Our target is a lytic transglycosylase domain-containing protein from Pseudomonadota, or possibly a single domain of it.

Here is the target's sequence: MPRLRGYKRWLFVFLGLVVPPASWAGEPVPSGYLVVAAERDIPHTVLYAVALTESGKQVVPGSLYRPWPWTLNVAGQGYFFDSRKEAWRALVAHLKDGKRSIDIGLMQVNWHYHHERLGSPWQALDPYNNLRVGAAILQDCYASQRDWWASVGCYHAPTNPHRANQYRRRVVSHWQRIVQAG

And here is the starting minibinder: QKVPVKLTITTKDGEEKEVDVIIYYDKKKKEVIYLVSFDNGETYKDVDDDIILLFFVSDGRFEIEV

A model of the two together, with the target as the first chain:
Amino acid sequence: MPRLRGYKRWLFVFLGLVVPPASWAGEPVPSGYLVVAAERDIPHTVLYAVALTESGKQVVPGSLYRPWPWTLNVAGQGYFFDSRKEAWRALVAHLKDGKRSIDIGLMQVNWHYHHERLGSPWQALDPYNNLRVGAAILQDCYASQRDWWASVGCYHAPTNPHRANQYRRRVVSHWQRIVQAG
Amino acid sequence: QKVPVKLTITTKDGEEKEVDVIIYYDKKKKEVIYLVSFDNGETYKDVDDDIILLFFVSDGRFEIEV
């Protein structure tokens, strides 16, 4: 998926004043991704790029895209909530309504396939727990693929090479920005 | 295994501080535990959702109550 044209950072990057503000220098990946990536020996920039692809939103005016933990996708419809409690209420309501295929949290882990790993609906929304479950699924892919980019495709579409490749290209696009921005 | 991670926070007064953070899953409570130290790793306290968001959404620039 291409980035929005005229995207904020881009205007400011090539004005010849490309020195990053001191407050932004050296911290493009939040610490939680480093913690979880280290637990499973996953490259932290790859893990973060997957999270950006799955649950990214613009979180403050003028900011970059950031993964958002209070995120649900129900029948293809995405929802961003202001709080864990609001997301949890919606999740429980959808489950009571008989919907099972719901993507949850930072890594958009599907409830139907992974609820045993996710735990309760409340635990599924915990950012650390959700990220760890997504990382475990990505690592399962790596065990057979032995290549992180192939594993990214497998994460999304383990049995459909075309969809896997499309997804991988989206993740690589986020990854390139992460590694170039520093 | 519980390894501290350093995180830079910004207080409401605009002061930047470095804290040590431990995150782990407690099997008995069936919940994730977030602990933070404001005294260079000597003592640790439980944290709230604002600090949790710093780990996964912010690069340490959110204002938090300390």

All the structures and effects we discuss come from computational predictions assessed at the binding interface, not from measurements.

We begin with Phe56→Asn, in the binder's helix. Phe56 nestles among the target's Gly32, Tyr33, Leu106, Pro127, Tyr128 and Leu131, and its backbone hydrogen-bonds to Tyr33. Predicted binding is greatly diminished by this edit. The variant has no reliable placement, probably because a small polar amide cannot fill such a hydrophobic pocket.

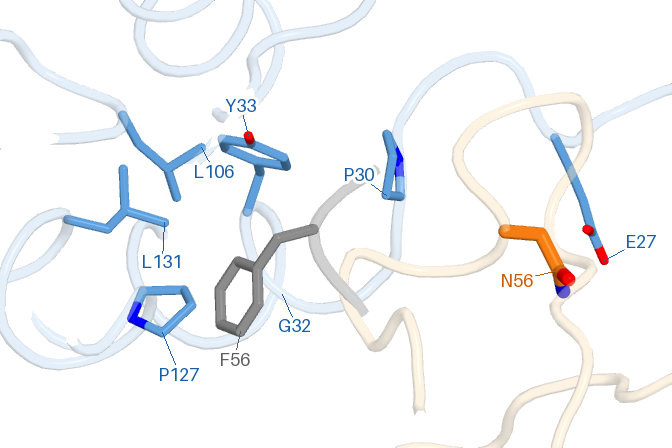
Phe56→Asn overlaid on the parent's pose near target Tyr33, Leu106 and Leu131, with the old side chain gray, the new one orange and target residues blue. Throughout, dashed lines are the polar contacts of just the one model drawn; a bond that most other predictions lack is treated as absent in the text.

Next come Phe55→Lys and Val57→Ser, on either side. Phe55 makes backbone hydrogen bonds with the target's Ser31 and Gly32, while Val57 rests against its Val59, Arg66, Trp68 and Pro69, also bonding to Arg66 through the backbone. Modelled with the target, this variant is seemingly a far weaker binder. Its position is uncertain. Losing nonpolar surface may be responsible, though we cannot separate the edits.

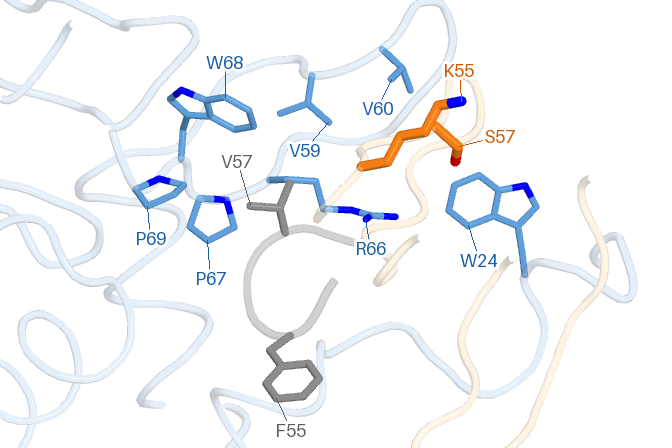
Phe55→Lys and Val57→Ser overlaid on the parent's pose near target Val59, Arg66 and Trp68.

Now consider Phe56→Asp, back in the pocket lined by the target's Leu106 and Leu131. Relative to the parent sequence, our best design so far, predicted binding deteriorates sharply. Again no convincing complex emerges, and burying a charge among hydrophobic groups is likely to be costly.

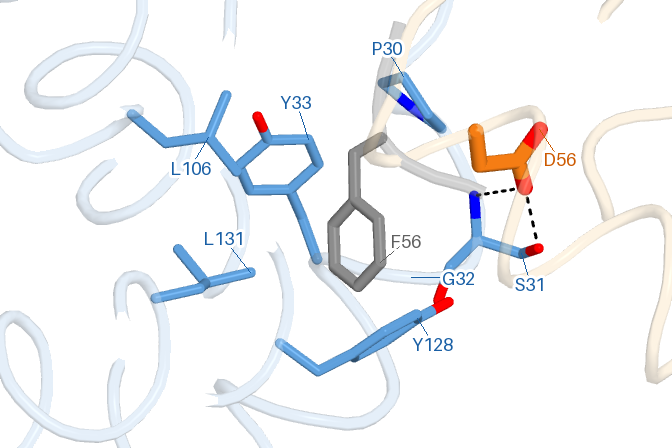
Phe56→Asp with target Tyr33, Leu106, Tyr128 and Leu131.

We move to the binder's first strand for Leu7→Glu. The leucine only grazes the target's Ser31. Following this edit, the modelled complex is more stable, so the variant becomes our parent sequence. Glu7 hydrogen-bonds to Ser31, plausibly a better match for a hydroxyl group. Elsewhere, binder Asp49 gains a salt bridge with target Arg84.

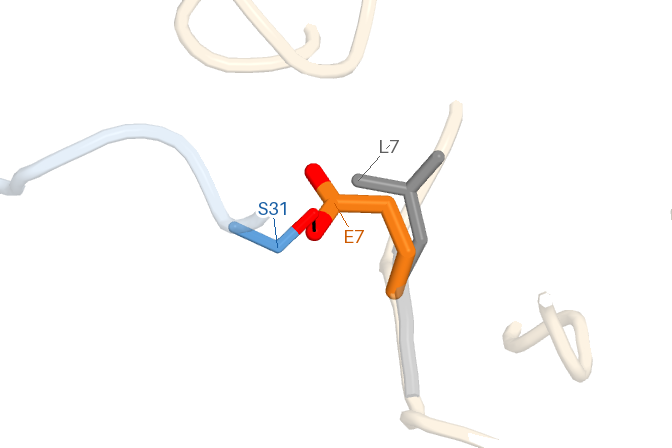
Leu7→Glu beside target Ser31.

The next trial combines Glu7→Gln, Phe55→Gln and Phe62→Leu. In the parent, Glu7 bonds to target Ser31, Phe55's backbone bonds to Gly32, and Phe62, in a loop, brushes Val59. This variant is predicted to bind less tightly. Gln7 and Leu62 keep their predecessors' contacts, but Gln55 merely skims Pro30, and the Asp49 salt bridge goes. Losing the backbone bond at 55 is one possible cause.

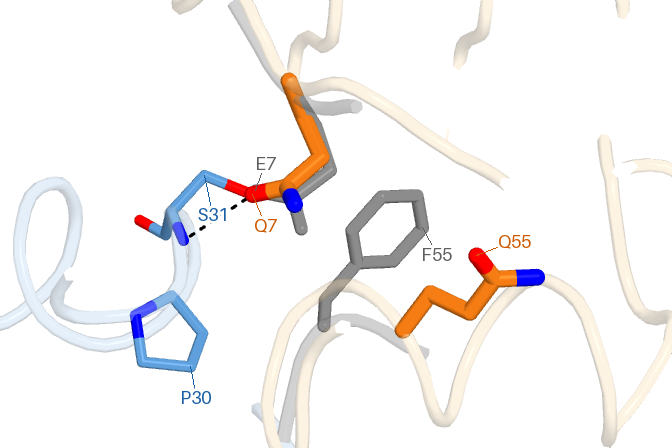
Phe55→Gln and Glu7→Gln near target Pro30 and Ser31, with the old binder overlaid on the new pose.

Here we examine Glu7→Tyr alone, replacing the hydrogen-bond partner of target Ser31. Computed binding is diminished by it. Tyrosine hardly reaches Ser31, and both the Asp49 salt bridge and Phe56's bond to target Tyr33 disappear. The bulky ring may sit poorly here and disturb the wider fit.

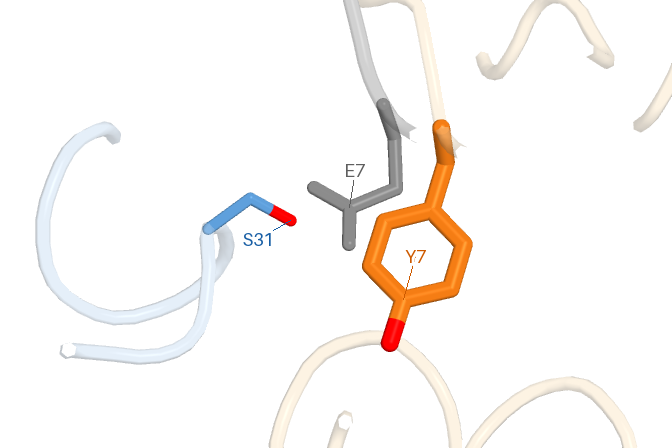
Glu7→Tyr beside target Ser31.

On the binder's third strand, we have Tyr34→Met. The tyrosine lies against the target's Asp126 and Tyr128, hydrogen-bonding to Asp126 and to the backbone of Tyr128. The modelled variant appears to be a weaker binder. Met34 finds no lasting contact and the binder shifts, with its Val32 leaving Asp126 and its Ile52 meeting Trp70. Methionine offers neither ring nor hydroxyl, which likely explains the loss.

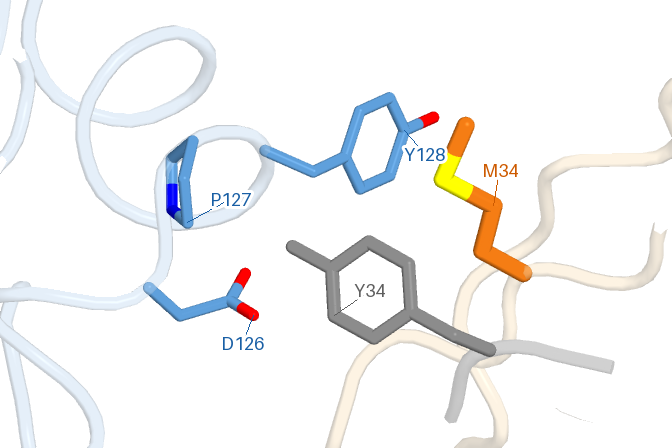
Tyr34→Met with target Asp126, Pro127 and Tyr128.

Now take Pro4→Lys with Phe55→Met. Pro4, in the first strand, has no persistent target contact, and Phe55 bonds through its backbone to target Gly32. Predicted binding improves, and we carry both edits forward. Lys4 also stays clear of the target, while Met55's backbone bonds to Ser31 as well as Gly32. Binder Val3 now meets target Val35, and the Asp49 salt bridge is lost, so it seems dispensable. A flexible nonpolar residue may seat the helix better, but neither edit is tested alone.

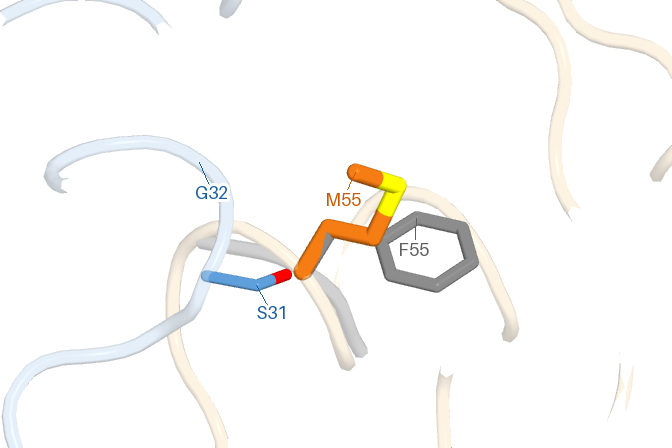
Phe55→Met beside target Ser31 and Gly32.

Our next edits are Glu31→Lys, Met55→Phe and Phe56→Leu. Glu31, on the third strand, just brushes target Gln123; Met55 bonds to Ser31 and Gly32; and Phe56 fills the hydrophobic pocket. Following these edits, the predicted complex is much less stable, with no trustworthy arrangement. Earlier parents tolerated Phe55, so suspicion falls on the charge reversal at 31 or on leucine underfilling the pocket.

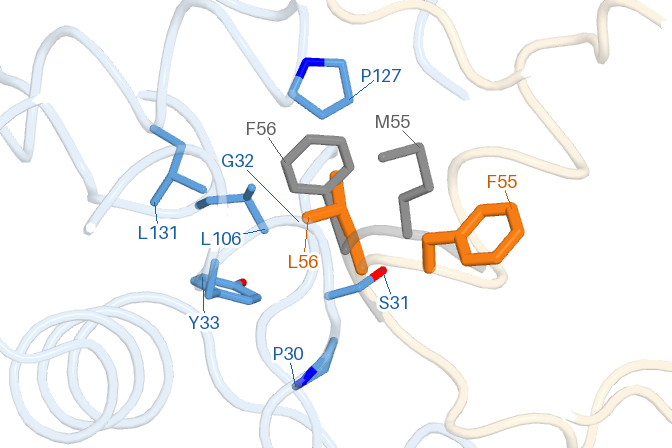
Phe56→Leu and Met55→Phe with target Gly32, Tyr33, Leu106 and Leu131.

We turn to Glu7→His and Arg61→Lys. Glu7 bonds to target Ser31, and Arg61 sits in a loop without a regular partner. The variant is expected to bind less tightly than the parent sequence. Yet His7 keeps the hydrogen bond and Lys61 remains unengaged, so the contacts do not explain the drop.

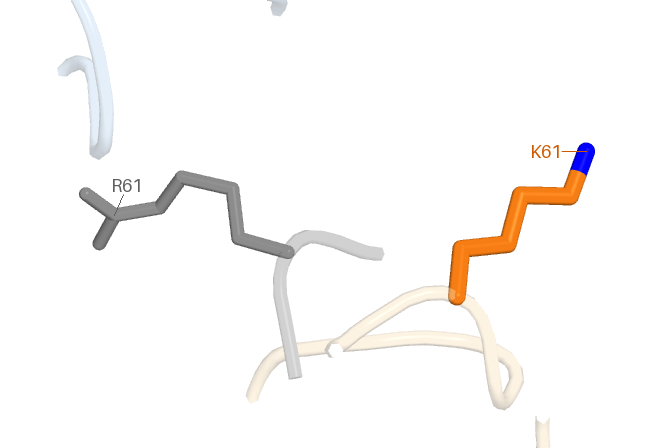
Arg61→Lys, with the old binder overlaid on the new pose and no target residue near enough to draw.

Here we examine Gly14→Met, Glu31→Gln and Tyr34→Phe. Gly14, in the second strand, makes no steady contact, Glu31 grazes target Gln123, and Tyr34 bonds to Asp126 and Tyr128. Predicted binding is greatly diminished, and the binder cannot be placed with confidence. Removing Tyr34's hydroxyl is a plausible cause, although replacing a glycine could also strain the fold.

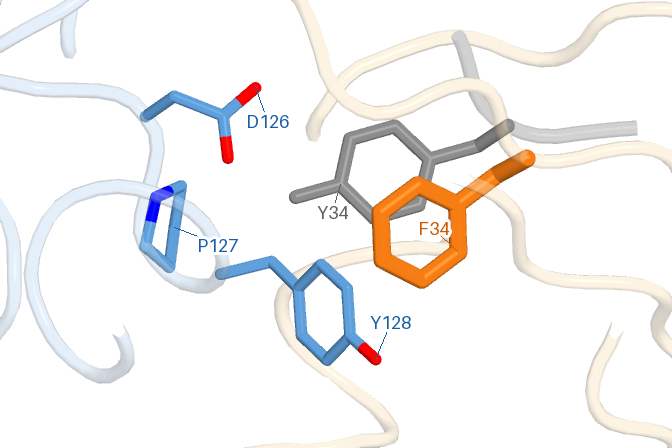
Tyr34→Phe with target Asp126, Pro127 and Tyr128.

Then we pair Glu16→Arg with Glu31→Gln. Glu16, on the second strand, forms a salt bridge with target Lys8, and Glu31 lightly touches Gln123. In the model, this variant is seemingly no different as a binder, and we keep the parent sequence. The pose shifts, Arg16 has no stable partner, and Gln31 settles against Gln123. The Lys8 bridge may matter little, or its loss may be offset. Gln31 looks an unlikely culprit in the previous trial.

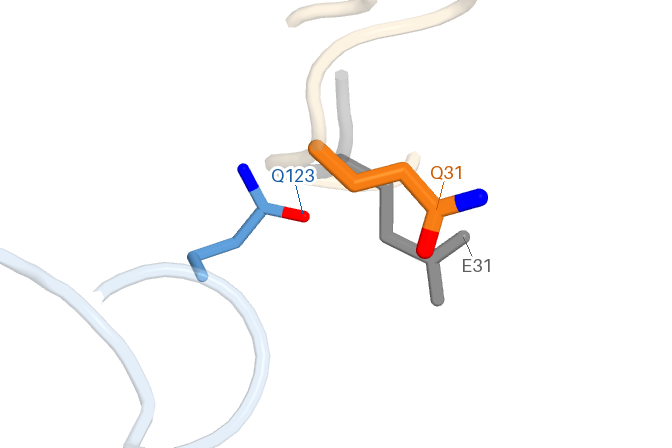
Glu31→Gln beside target Gln123.

Now for the neighbours Glu31→Lys and Val32→Ala. Glu31 skims target Gln123, while Val32 leans on Asp126 and Tyr128. Relative to the parent sequence, computed binding deteriorates markedly. The binder moves, Lys31 still scarcely touches Gln123, and Ala32 retains only Tyr128. Alanine may be too small, but both variants carrying Lys31 fare badly, so either edit could be responsible.

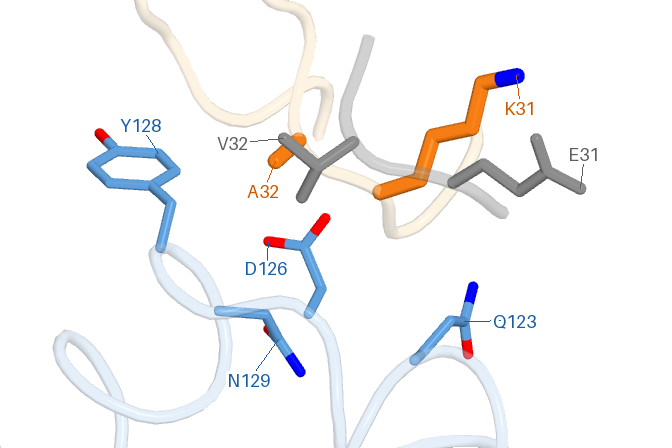
Val32→Ala and Glu31→Lys with target Gln123, Asp126 and Tyr128.

Consider Glu7→Gly, Glu16→Asp and Gly60→Ala. The glutamates engage target Ser31 and Lys8 respectively, and Gly60 is a loop residue with no fixed partner. After these edits, the modelled complex is far less stable. None of the new residues holds a contact. The pose changes, bringing binder Phe62 onto target Ser31, and binder Ile64 onto Leu34 and Val35. That packing apparently cannot compensate, and glycine may also loosen the first strand.

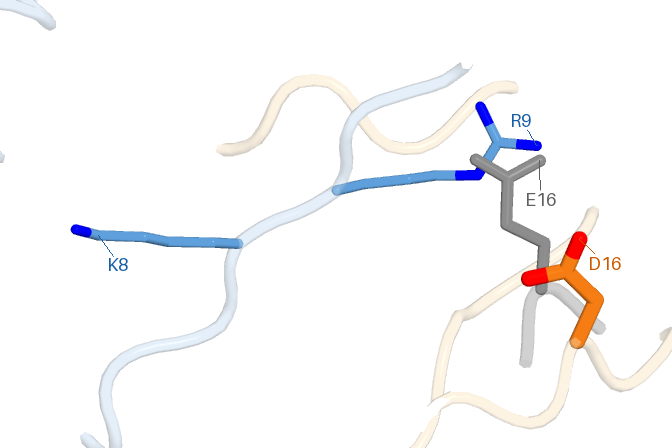
Glu16→Asp near target Lys8 and Arg9.

Next we have Val5→Ile, Met55→Leu and Asp59→Pro. Val5, in the first strand, brushes target Ser31 and Val35, and Met55's backbone bonds to Ser31 and Gly32. Binder Asp59, in the loop after the helix, rests on the target's own Val59. This variant is predicted to bind more tightly and becomes the parent sequence. Ile5 packs against Val35, Leu55 keeps only the Gly32 bond, and Pro59 lies against Pro30. Binder Lys30 also regains a backbone bond to target Gln123. Closer nonpolar packing and a stiffer loop could both help, though no single edit can take the credit.

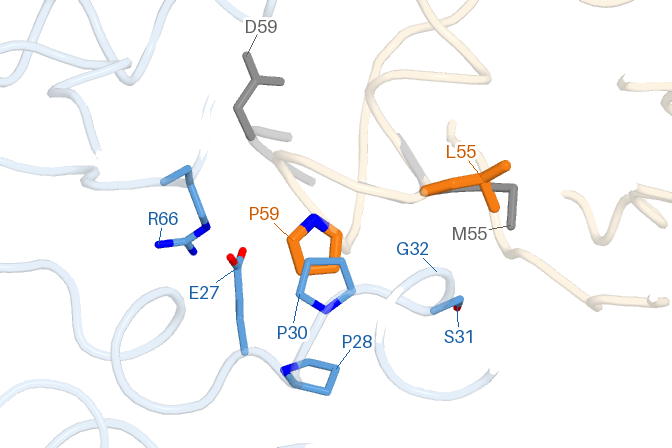
Asp59→Pro and Met55→Leu near target Pro30, Ser31 and Gly32, with the old binder overlaid on the new pose.

Here we examine Val57→Tyr, Ser58→Asn and Glu63→Val. Val57 bonds through its backbone to target Arg66 and packs against Arg66, Trp68 and Pro69. In the loop, Ser58 grazes Leu64 and Arg66, and Glu63 has no consistent contact. Predicted binding is diminished. Tyr57 loses Pro69, Asn58 only brushes Arg66, and Val63 stays free. As the pose shifts, Phe56 trades its hydrogen bond to target Tyr33 for packing. Tyrosine may be too large for this spot.

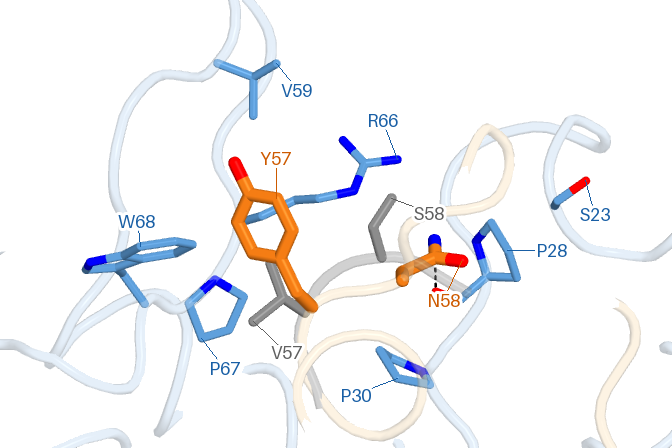
Val57→Tyr and Ser58→Asn with target Val59, Arg66 and Trp68.

Now take Glu7→Arg, Ile23→Val and Leu55→Phe. Glu7 bonds to target Ser31, Ile23 on the second strand presses against Tyr128, and Leu55's backbone bonds to Gly32. The modelled variant is seemingly a much weaker binder. Arg7 barely reaches Ser31, while Val23 and Phe55 preserve the existing contacts. The lost hydrogen bond may contribute, but it hardly accounts for so large a fall.

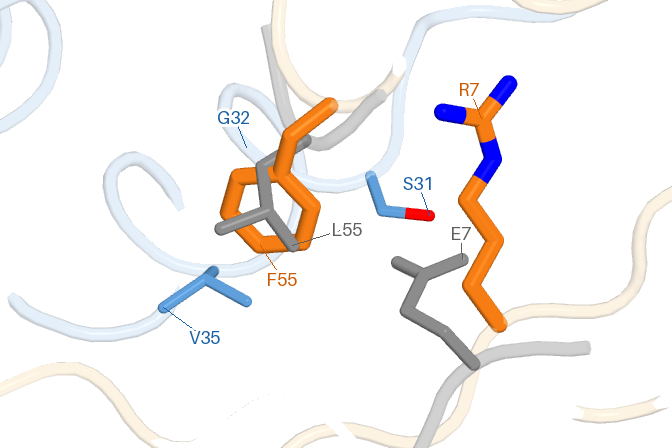
Leu55→Phe and Glu7→Arg with target Ser31, Gly32 and Val35.

Our best design therefore carries Pro4→Lys, Val5→Ile, Leu7→Glu, Phe55→Leu and Asp59→Pro. It is predicted to bind far better than the starting design, with a confidently modelled interface.

Here is its sequence: QKVKIKETITTKDGEEKEVDVIIYYDKKKKEVIYLVSFDNGETYKDVDDDIILLLFVSPGRFEIEV

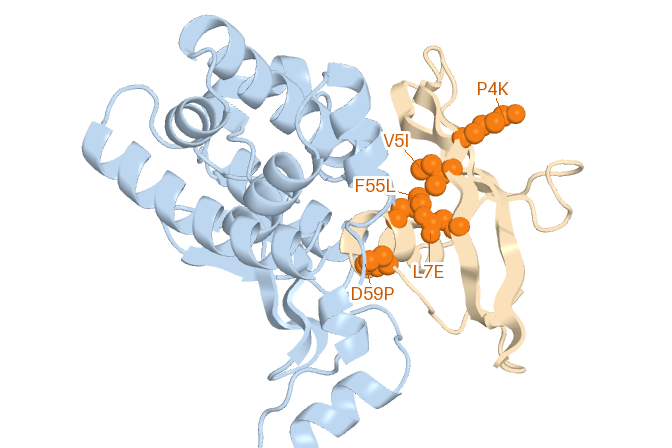
The whole final complex, with the target pale blue, the binder pale orange and side chains that differ from the start as orange spheres.

So what does this target want? The predictions favor phenylalanine at binder position 56, filling the pocket around target Leu106, Pro127, Tyr128 and Leu131. Beside it, they favor leucine or methionine at 55, with the backbone bonded to Gly32, and a compact valine at 57 against Arg66, Trp68 and Pro69. On the strands, they favor Tyr34 hydrogen-bonding to target Asp126 and Tyr128, with Val32 and Ile23 packed alongside, and glutamate at 7 facing Ser31. Ile5 against target Val35 and Pro59 against Pro30 are promising, though tested only as part of a group.

The predictions argue against small polar or charged residues at 56, methionine at 34 and tyrosine at 7. On less direct evidence, they also discourage polar residues at 55 and 57, a large ring at 57, leucine at 56, lysine at 31, alanine at 32 and removing the hydroxyl at 34. Salt bridges to the target's Lys8 and Arg84 appear optional, so spend your effort on the hydrophobic pocket and the hydrogen bonds around it.